# Editing a minibinder against an Enterobacteriaceae recombinase

An isoleucine in a target loop was the most distinctive residue of this site: its backbone paired with a strand of the starting binder, while hydrophobic binder side chains gathered around it. The target was a recombinase from Enterobacteriaceae, and the binder a 68-residue miniprotein. All structures and changes in binding described here came from computation, not measurement.

Target sequence: MKTAEEKLQRNFERQRMYQQRAIKRQREKQANPEWRQAQYDKQRERQSRYIERAKNKPFKRGLKGRTPRAAERSLMDKIGVLPCIACYVHGVINEVVSLHHINGRTITGAHAFVLPLCNHHHQYAAPPAIRAIYPWLVPVHADGNYGGRTTFEAFNGTQEHLYNLCLEMIA

Starting binder: QSHKRYLVYFPESGLSFIISEQSVKALLRFLRSGRKELVFDVGDERVPLEVSKEESERVMKEMIRRLQ

Folding the sequences together gives this model.
């Protein structure tokens, strides 16, 4: 029979082993010049895709939404260059984000209240192995039975708090 | 420009990362707050790093210089 303390110790050991393997694998990759060049190319392509998205309207057109006004678009552009704000509160730098509308798209000022969230904080559950290591990595839009606003905020802070962090970071 | 990329090097782990200016600013906030454990998401995996106080101070100094 395992005590709660013994179960927690086993989980810590698994997380540490995963971290050590990730560090070793990354060190081996970075020693490879071809891998480094591929990473430069991949990051340049990602940056180009981000720049193109910033030029294009970030508004998701649908029956529920309206076109952002110029002031809203300006704020969305500034917030859109931030890394994932939910990953940020956990000490994680993750630059691949999309904008989540805190209050939906239909109210006045809706496009001003956005959060930059990575795919797994925004809409899609991470793979189970990743969830075991980063239990806070849950999407704000539930993906089936996983995540949702309440769970997201329990792990990552309220959306209002995260929004205030975004405003502080772009000031 | 705000889309400029920066090479950040952590000598103790031997790892480097190419990140945006805003990510450098986020990193500086982490380091100034005294965080010892950082994670970089490089798209295909999450890379955890433990950063000593000495390494943190050197990385902060270099990144501040690079931001001008």
């Amino acid at each position: 029979m395992k005590t709660a303390e013994e179960k927690l110790q086993r989980n810590f050991e698994r997380q540490r082993m995963y971290q050590q393997r990730a560090i070793k694998r990354q060190r081996e990759k970075q020693a490879n010049p071809e891998w480094r060049q591929a990473q430069y190319d991949k990051q340049r392509e990602r940056q180009s895709r981000y720049i193109e998205r910033a030029k294009n309207k970030p508004f998701k057109r649908g029956l529920k939404g309206r076109t952002p006004r110029a002031a809203e678009r300006s704020l969305m552009d500034k917030i859109g260059v931030l890394p994932c704000i939910a990953c940020y509160v956990h000490g994680v730098i993750n630059e691949v984000v999309s904008l989540h509308h805190i209050n939906g798209r239909t109210i006045t000022g809706a496009h001003a209240f956005v959060l930059p969230l990575c795919n797994h904080h925004h809409q899609y559950a991470a793979p189970p192995a990743i969830r075991a290591i980063y239990p806070w990595l849950v999407p704000v839009h539930a993906d089936g039975n996983y995540g949702g606003r309440t769970t997201f905020e329990a792990f990552n802070g309220t959306q209002e708090h995260l929004y205030n962090l975004c405003l502080e970071m772009i000031a | 420009q705000s889309h400029k990329r920066y090479l950040v090097y952590f000598p103790e782990s031997g790892l480097s990362f190419i990140i945006s200016e805003q990510s450098v600013k986020a990193l500086l906030r982490f380091l100034r707050s005294g965080r010892k454990e950082l994670v970089f998401d490089v798209g295909d995996e999450r890379v955890p790093l433990e950063v000593s106080k000495e390494e943190s101070e050197r990385v902060m100094k270099e990144m501040i210089r690079r931001l001008q």

Each round edited the template, meaning the best design up to that point.

## Round 1: I18S+R46Y

With I18S+R46Y introduced, the predicted verdict was a large improvement in binding. On binder strand 4, R46 had rested against target Y134, whereas the tyrosine also reached V92, I130 and L137. On strand 2, I18 had lain against target Y40 and Q43, but the serine only grazed Q43 and E95. An aromatic ring plausibly suited the hydrophobic patch around Y134, although the two edits were not separated. This variant became the template.

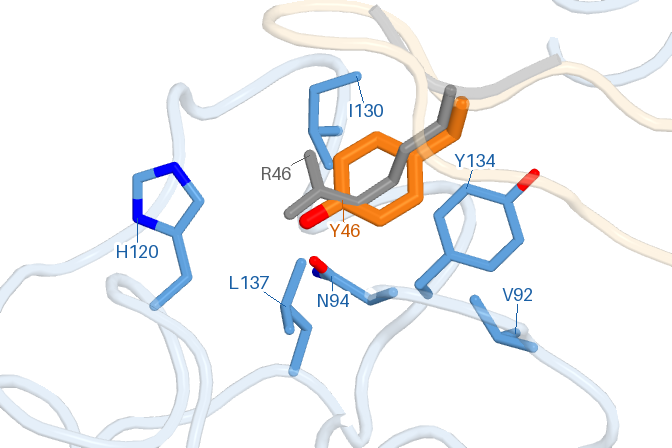
R46Y, with the old side chain in gray, the new in orange, and target residues including V92, I130, Y134 and L137 in blue. In every panel, a dashed line is a polar contact in that particular model; the text follows the consensus of the predictions, so the two can differ.

## Round 2: V47I

V47I, compared with the template, produced roughly equivalent predicted binding. This strand 4 residue kept target Q26 and exchanged I23 for A22, while binder V42 lost touch with Q26. The extra carbon seemed only to redistribute the packing, and the template stayed.

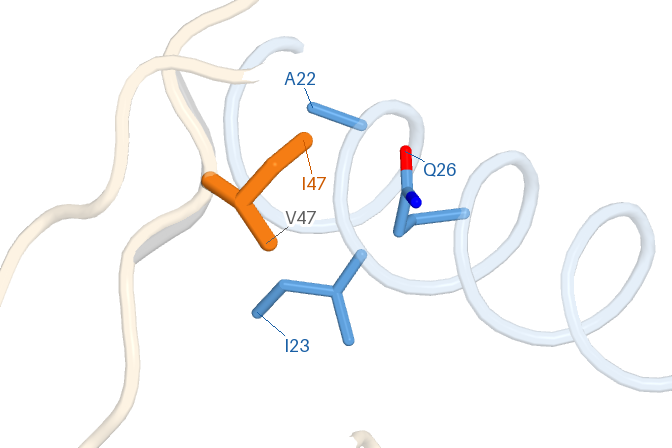
V47I beside target A22, I23 and Q26.

## Round 3: L38T+Y46F

L38T+Y46F was predicted to be highly detrimental relative to the template. Binder L38, on strand 3, had only brushed target G91, while Y46 had occupied the Y134 patch. The variant could not be placed reliably, so its contacts were unknown. Losing the tyrosine hydroxyl may have mattered, or the leucine may have supported the binder's own fold.

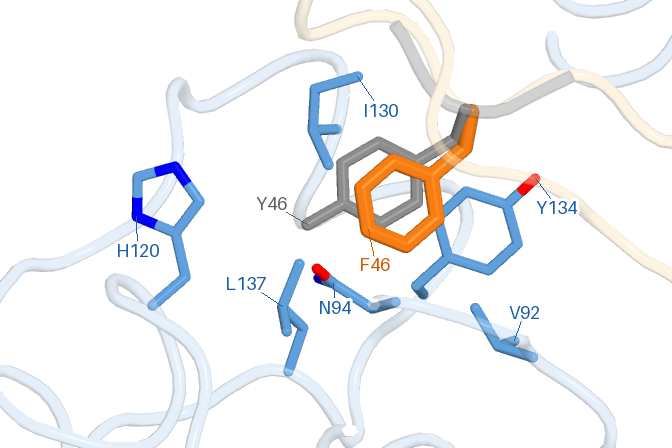
Y46F, overlaid on the template's pose, near target V92, I130, Y134 and L137.

## Round 4: Q22D+V39N

For Q22D+V39N, the computed verdict was severe impairment. Binder Q22, on helix 1, had leaned on target V81 and L82. V39, on strand 3, had made backbone hydrogen bonds with target G91 and I93 and touched V92. No dependable complex emerged, but a charge or a polar amide could each have been costly beside these nonpolar side chains.

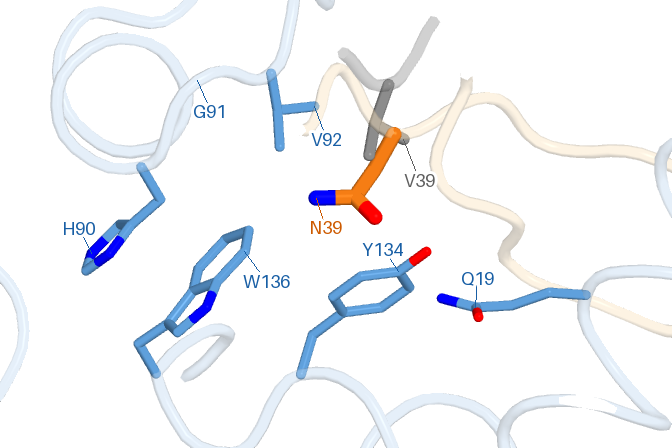
V39N, superposed on the template's pose, near target G91, V92 and Y134.

## Round 5: S23L+Y46F

S23L+Y46F produced far looser predicted binding than the template, with no trustworthy placement. Binder S23, on helix 1, had hydrogen-bonded to target E95, which a leucine side chain cannot do. Y46F again removed the hydroxyl at the Y134 patch, so either edit could have been responsible.

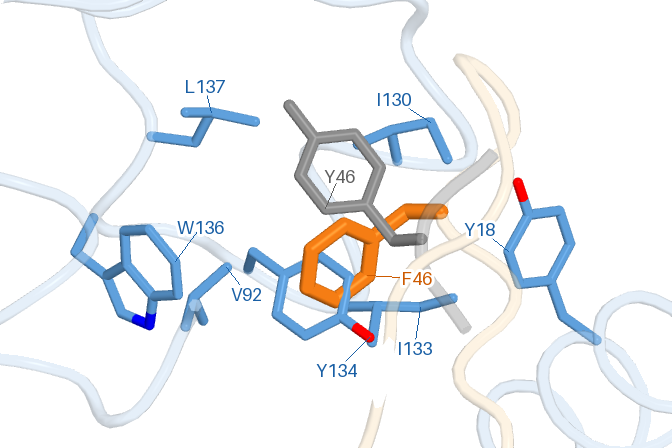
Y46F, set onto the template's pose, near target I130, Y134, W136 and L137.

## Round 6: Q22L+Y46L

Q22L+Y46L was expected to harm binding greatly. On paper, leucine suited both target surfaces, V81 and L82 for position 22 and the Y134 patch for position 46. Yet the bound arrangement became uncertain, suggesting that hydrophobicity alone was insufficient at one or both positions.

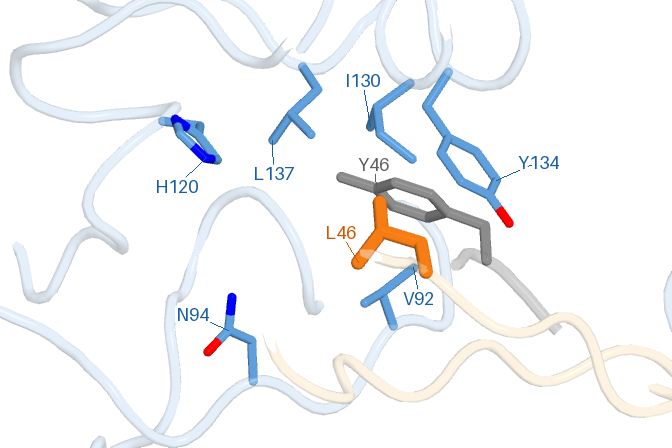
Y46L among target V92, I130, Y134 and L137.

## Round 7: V47T

When V47T was introduced, the prediction was a large impairment. Binder V47 had sat against target I23 and Q26, and the variant had no reliable docking. Threonine nearly matches valine in shape but replaces a methyl with a hydroxyl. Since isoleucine had been tolerated, polarity was the likely problem.

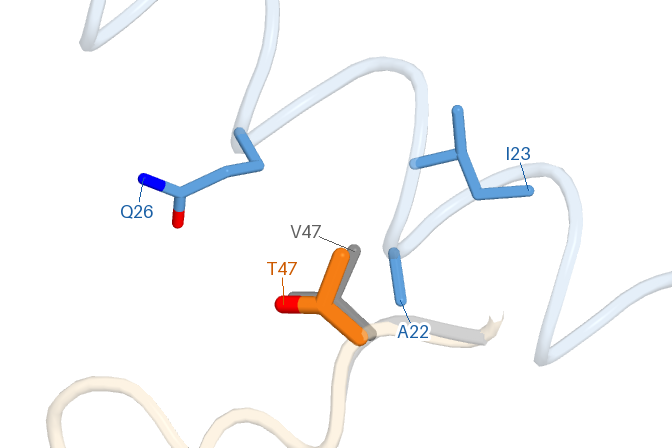
V47T, overlaid on the template's pose, beside target A22, I23 and Q26.

## Round 8: K4Y+R5K

K4Y+R5K gave much looser modelled binding than the template. In this binder loop, neither residue at position 4 engaged the target steadily, and K5 kept the salt bridge that R5 made with target E95. Elsewhere, binder R29 gained packing and a hydrogen bond with target M169, while binder L27 and V42 lost target I93 and Q26, respectively. These mixed shifts did not explain so large a drop.

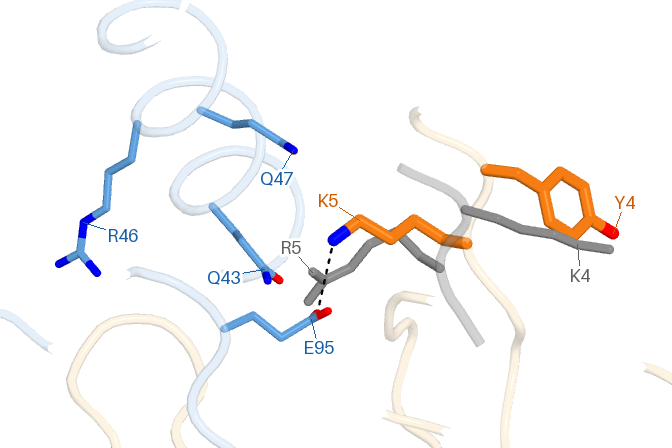
K4Y+R5K with the target's Q43, R46, Q47 and E95.

## Round 9: F30L

F30L was predicted to be beneficial relative to the template. On binder helix 1, the phenylalanine had covered target Y88, G91 and I93, and the leucine retained Y88 and G91. Binder L27 also lost I93, but R29 gained target M169 and V39 gained target Y134. A smaller hydrophobic side chain perhaps let its neighbours settle more comfortably. The edit was carried forward.

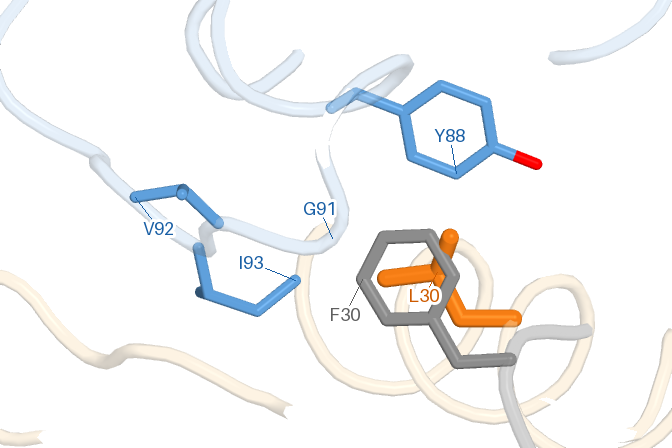
F30L against target Y88, G91, V92 and I93.

## Round 10: V47I

With V47I introduced into the new template, the computed verdict was essentially no change. Isoleucine added target A22 to the valine's contact with Q26, and binder D44 gained a hydrogen bond to target H120, but binder V42 again lost Q26. These changes apparently balanced, and valine stayed.

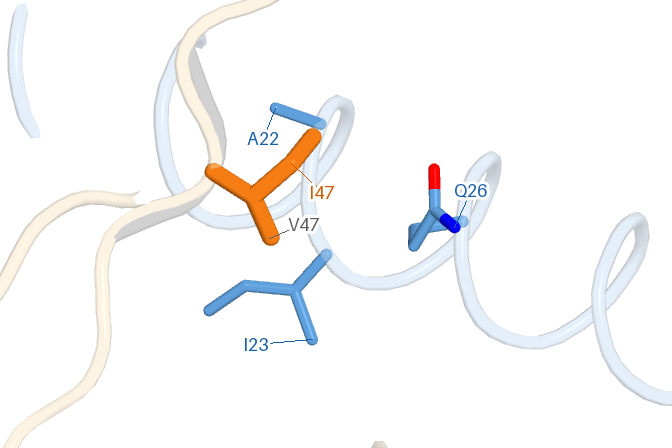
V47I next to target A22, I23 and Q26.

## Round 11: L15E+D41I

L15E+D41I produced about the same predicted binding as the template and was not kept. On binder strand 2, L15 had contacted target Q26, R27 and Q30, whereas glutamate found no lasting partner. The pose shifted, and binder S13 and S16 lost their hydrogen bonds to that region. On strand 3, I41 lost the aspartate's hydrogen bond to target N94, kept the backbone pairing with I93 and added V92. Either the lost contacts mattered little or the isoleucine compensated.

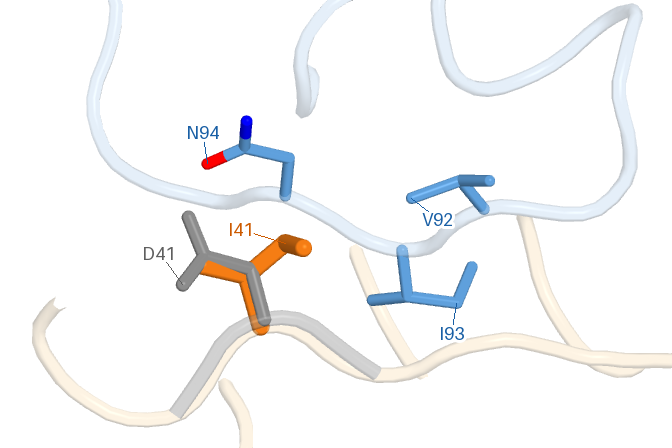
D41I, with the old binder laid onto the new pose, beside target V92, I93 and N94.

## Round 12: E37V+F40S

E37V+F40S was computed to be strongly detrimental. Both edits lay on binder strand 3, where position 37 only skimmed target G91 before and after. F40 had pressed against target I93, whereas S40 made a backbone hydrogen bond to it, and the backbone bond to target G91 passed from binder V39 to L38. Removing the ring may have disturbed the strand pairing, though E37V could have contributed.

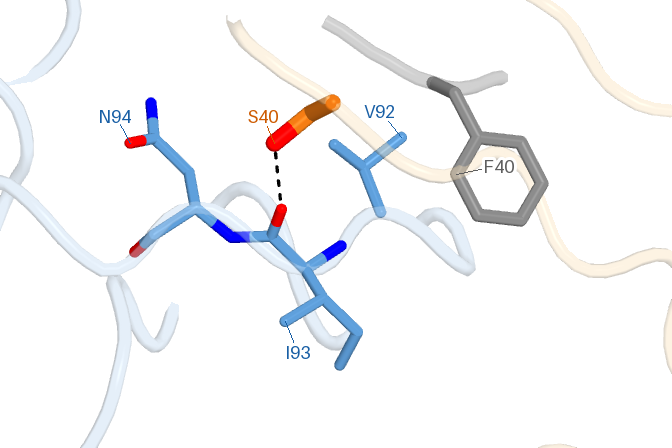
F40S alongside target V92, I93 and N94.

## Round 13: L15Y+Y46T

For L15Y+Y46T, the predicted verdict was a steep loss of binding, with no credible complex to inspect. Threonine was probably too short to span the target's Y134 patch as binder Y46 had. The bulkier Y15 might also have fitted poorly where leucine had met target Q26, R27 and Q30.

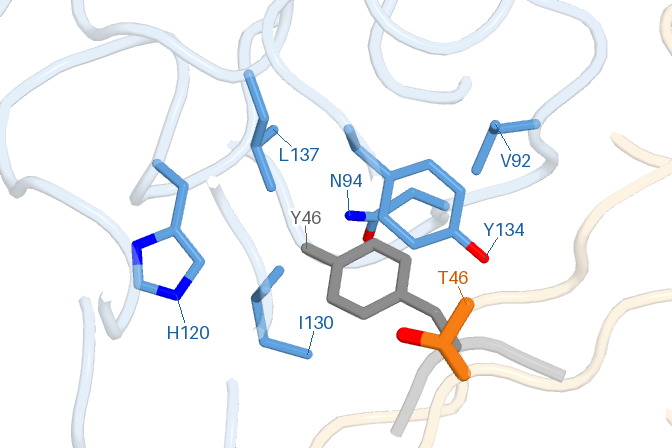
Y46T, superposed on the template's pose, near target V92, I130, Y134 and L137.

## Round 14: L30G

L30G, compared with the template, produced far looser predicted binding and left the binder's position unresolved. Glycine removed the side chain that had met target Y88 and G91, and may also have destabilized helix 1. Although leucine had outdone phenylalanine, this position seemed to need some hydrophobic bulk.

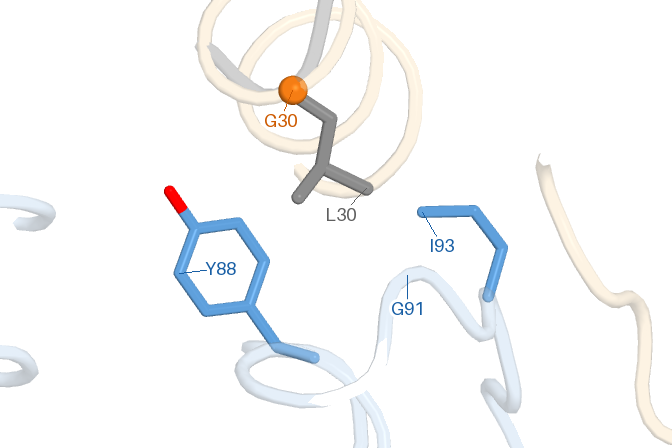
L30G, set onto the template's pose, near target Y88, G91 and I93.

## Round 15: A26T+F40S

A26T+F40S was expected to be very damaging to binding, and no convincing pose was found. Binder A26 had nestled against target Y88, where a branched threonine might crowd the interface or strain helix 1. F40S again removed the ring beside target I93, so the alanine's own importance remained unclear.

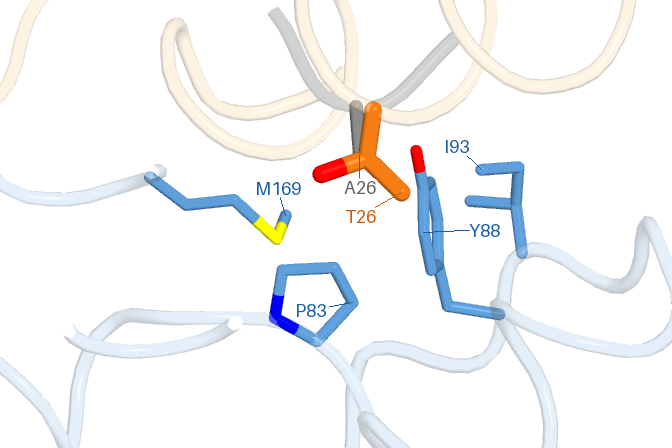
A26T, overlaid on the template's pose, among target P83, Y88, I93 and M169.

## Round 16: D41V+D44G

With D41V+D44G introduced, the predicted verdict was improvement. Binder V41 kept the backbone bond to target I93 and the packing against N94, but gave up the hydrogen bond to N94. In the following loop, D44 had scarcely reached target H120, and glycine made no persistent contact. Binder L30 gained target I93, while V42 lost target W35 and Y46 lost target V92. Valine's strand preference, glycine's ease in turns or the removal of negative charge might each have helped. Both edits were kept.

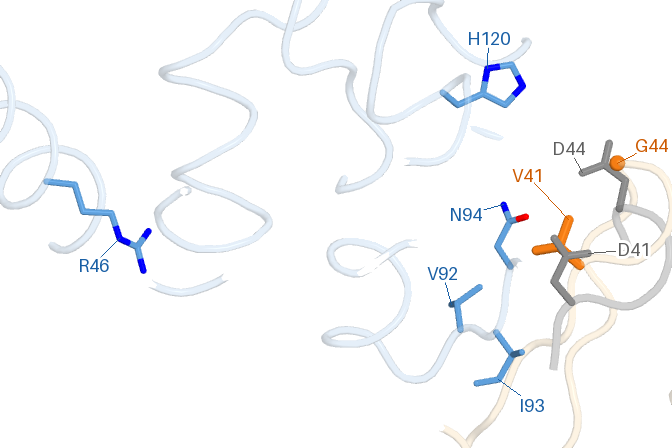
D41V+D44G near target V92, I93, N94 and H120.

## What the target asked of a binder

The best design overall carried I18S+F30L+D41V+D44G+R46Y and was predicted to bind far better than the start.

Final binder: QSHKRYLVYFPESGLSFSISEQSVKALLRLLRSGRKELVFVVGGEYVPLEVSKEESERVMKEMIRRLQ

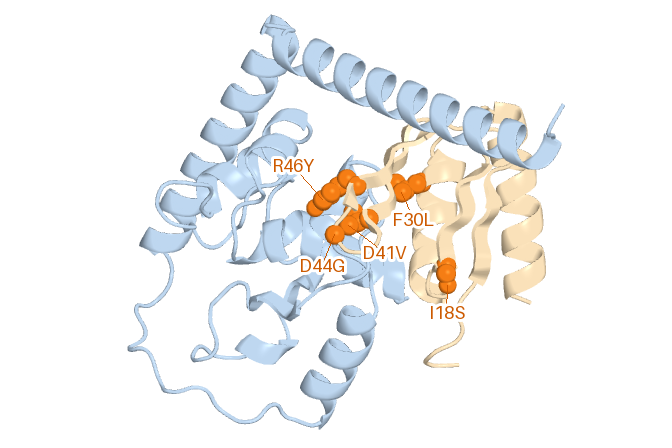
The whole final complex, with the target in pale blue, the binder in pale orange and the side chains that differ from the start as orange spheres.

The predictions favored a binder strand paired with target G91 and I93 through the backbones of positions 39 and 41, with valines at both and F40 between them. On helix 1, they preferred a medium-sized hydrophobic residue at position 30, facing target Y88. On strand 4, they favored valine or isoleucine at 47 and tyrosine at 46, against target I130, Y134 and L137, although position 46 was never edited alone. The best model also met target E95 with polar partners: binder R5, S20 and S23.

The clearest things to avoid were glycine at 30 and threonine at 47, each sufficient for a large predicted loss. With less certainty, because those edits came in pairs, the predictions also argued against replacing binder Y46, Q22 or S23, making positions 39 or 40 polar, and introducing K4Y+R5K.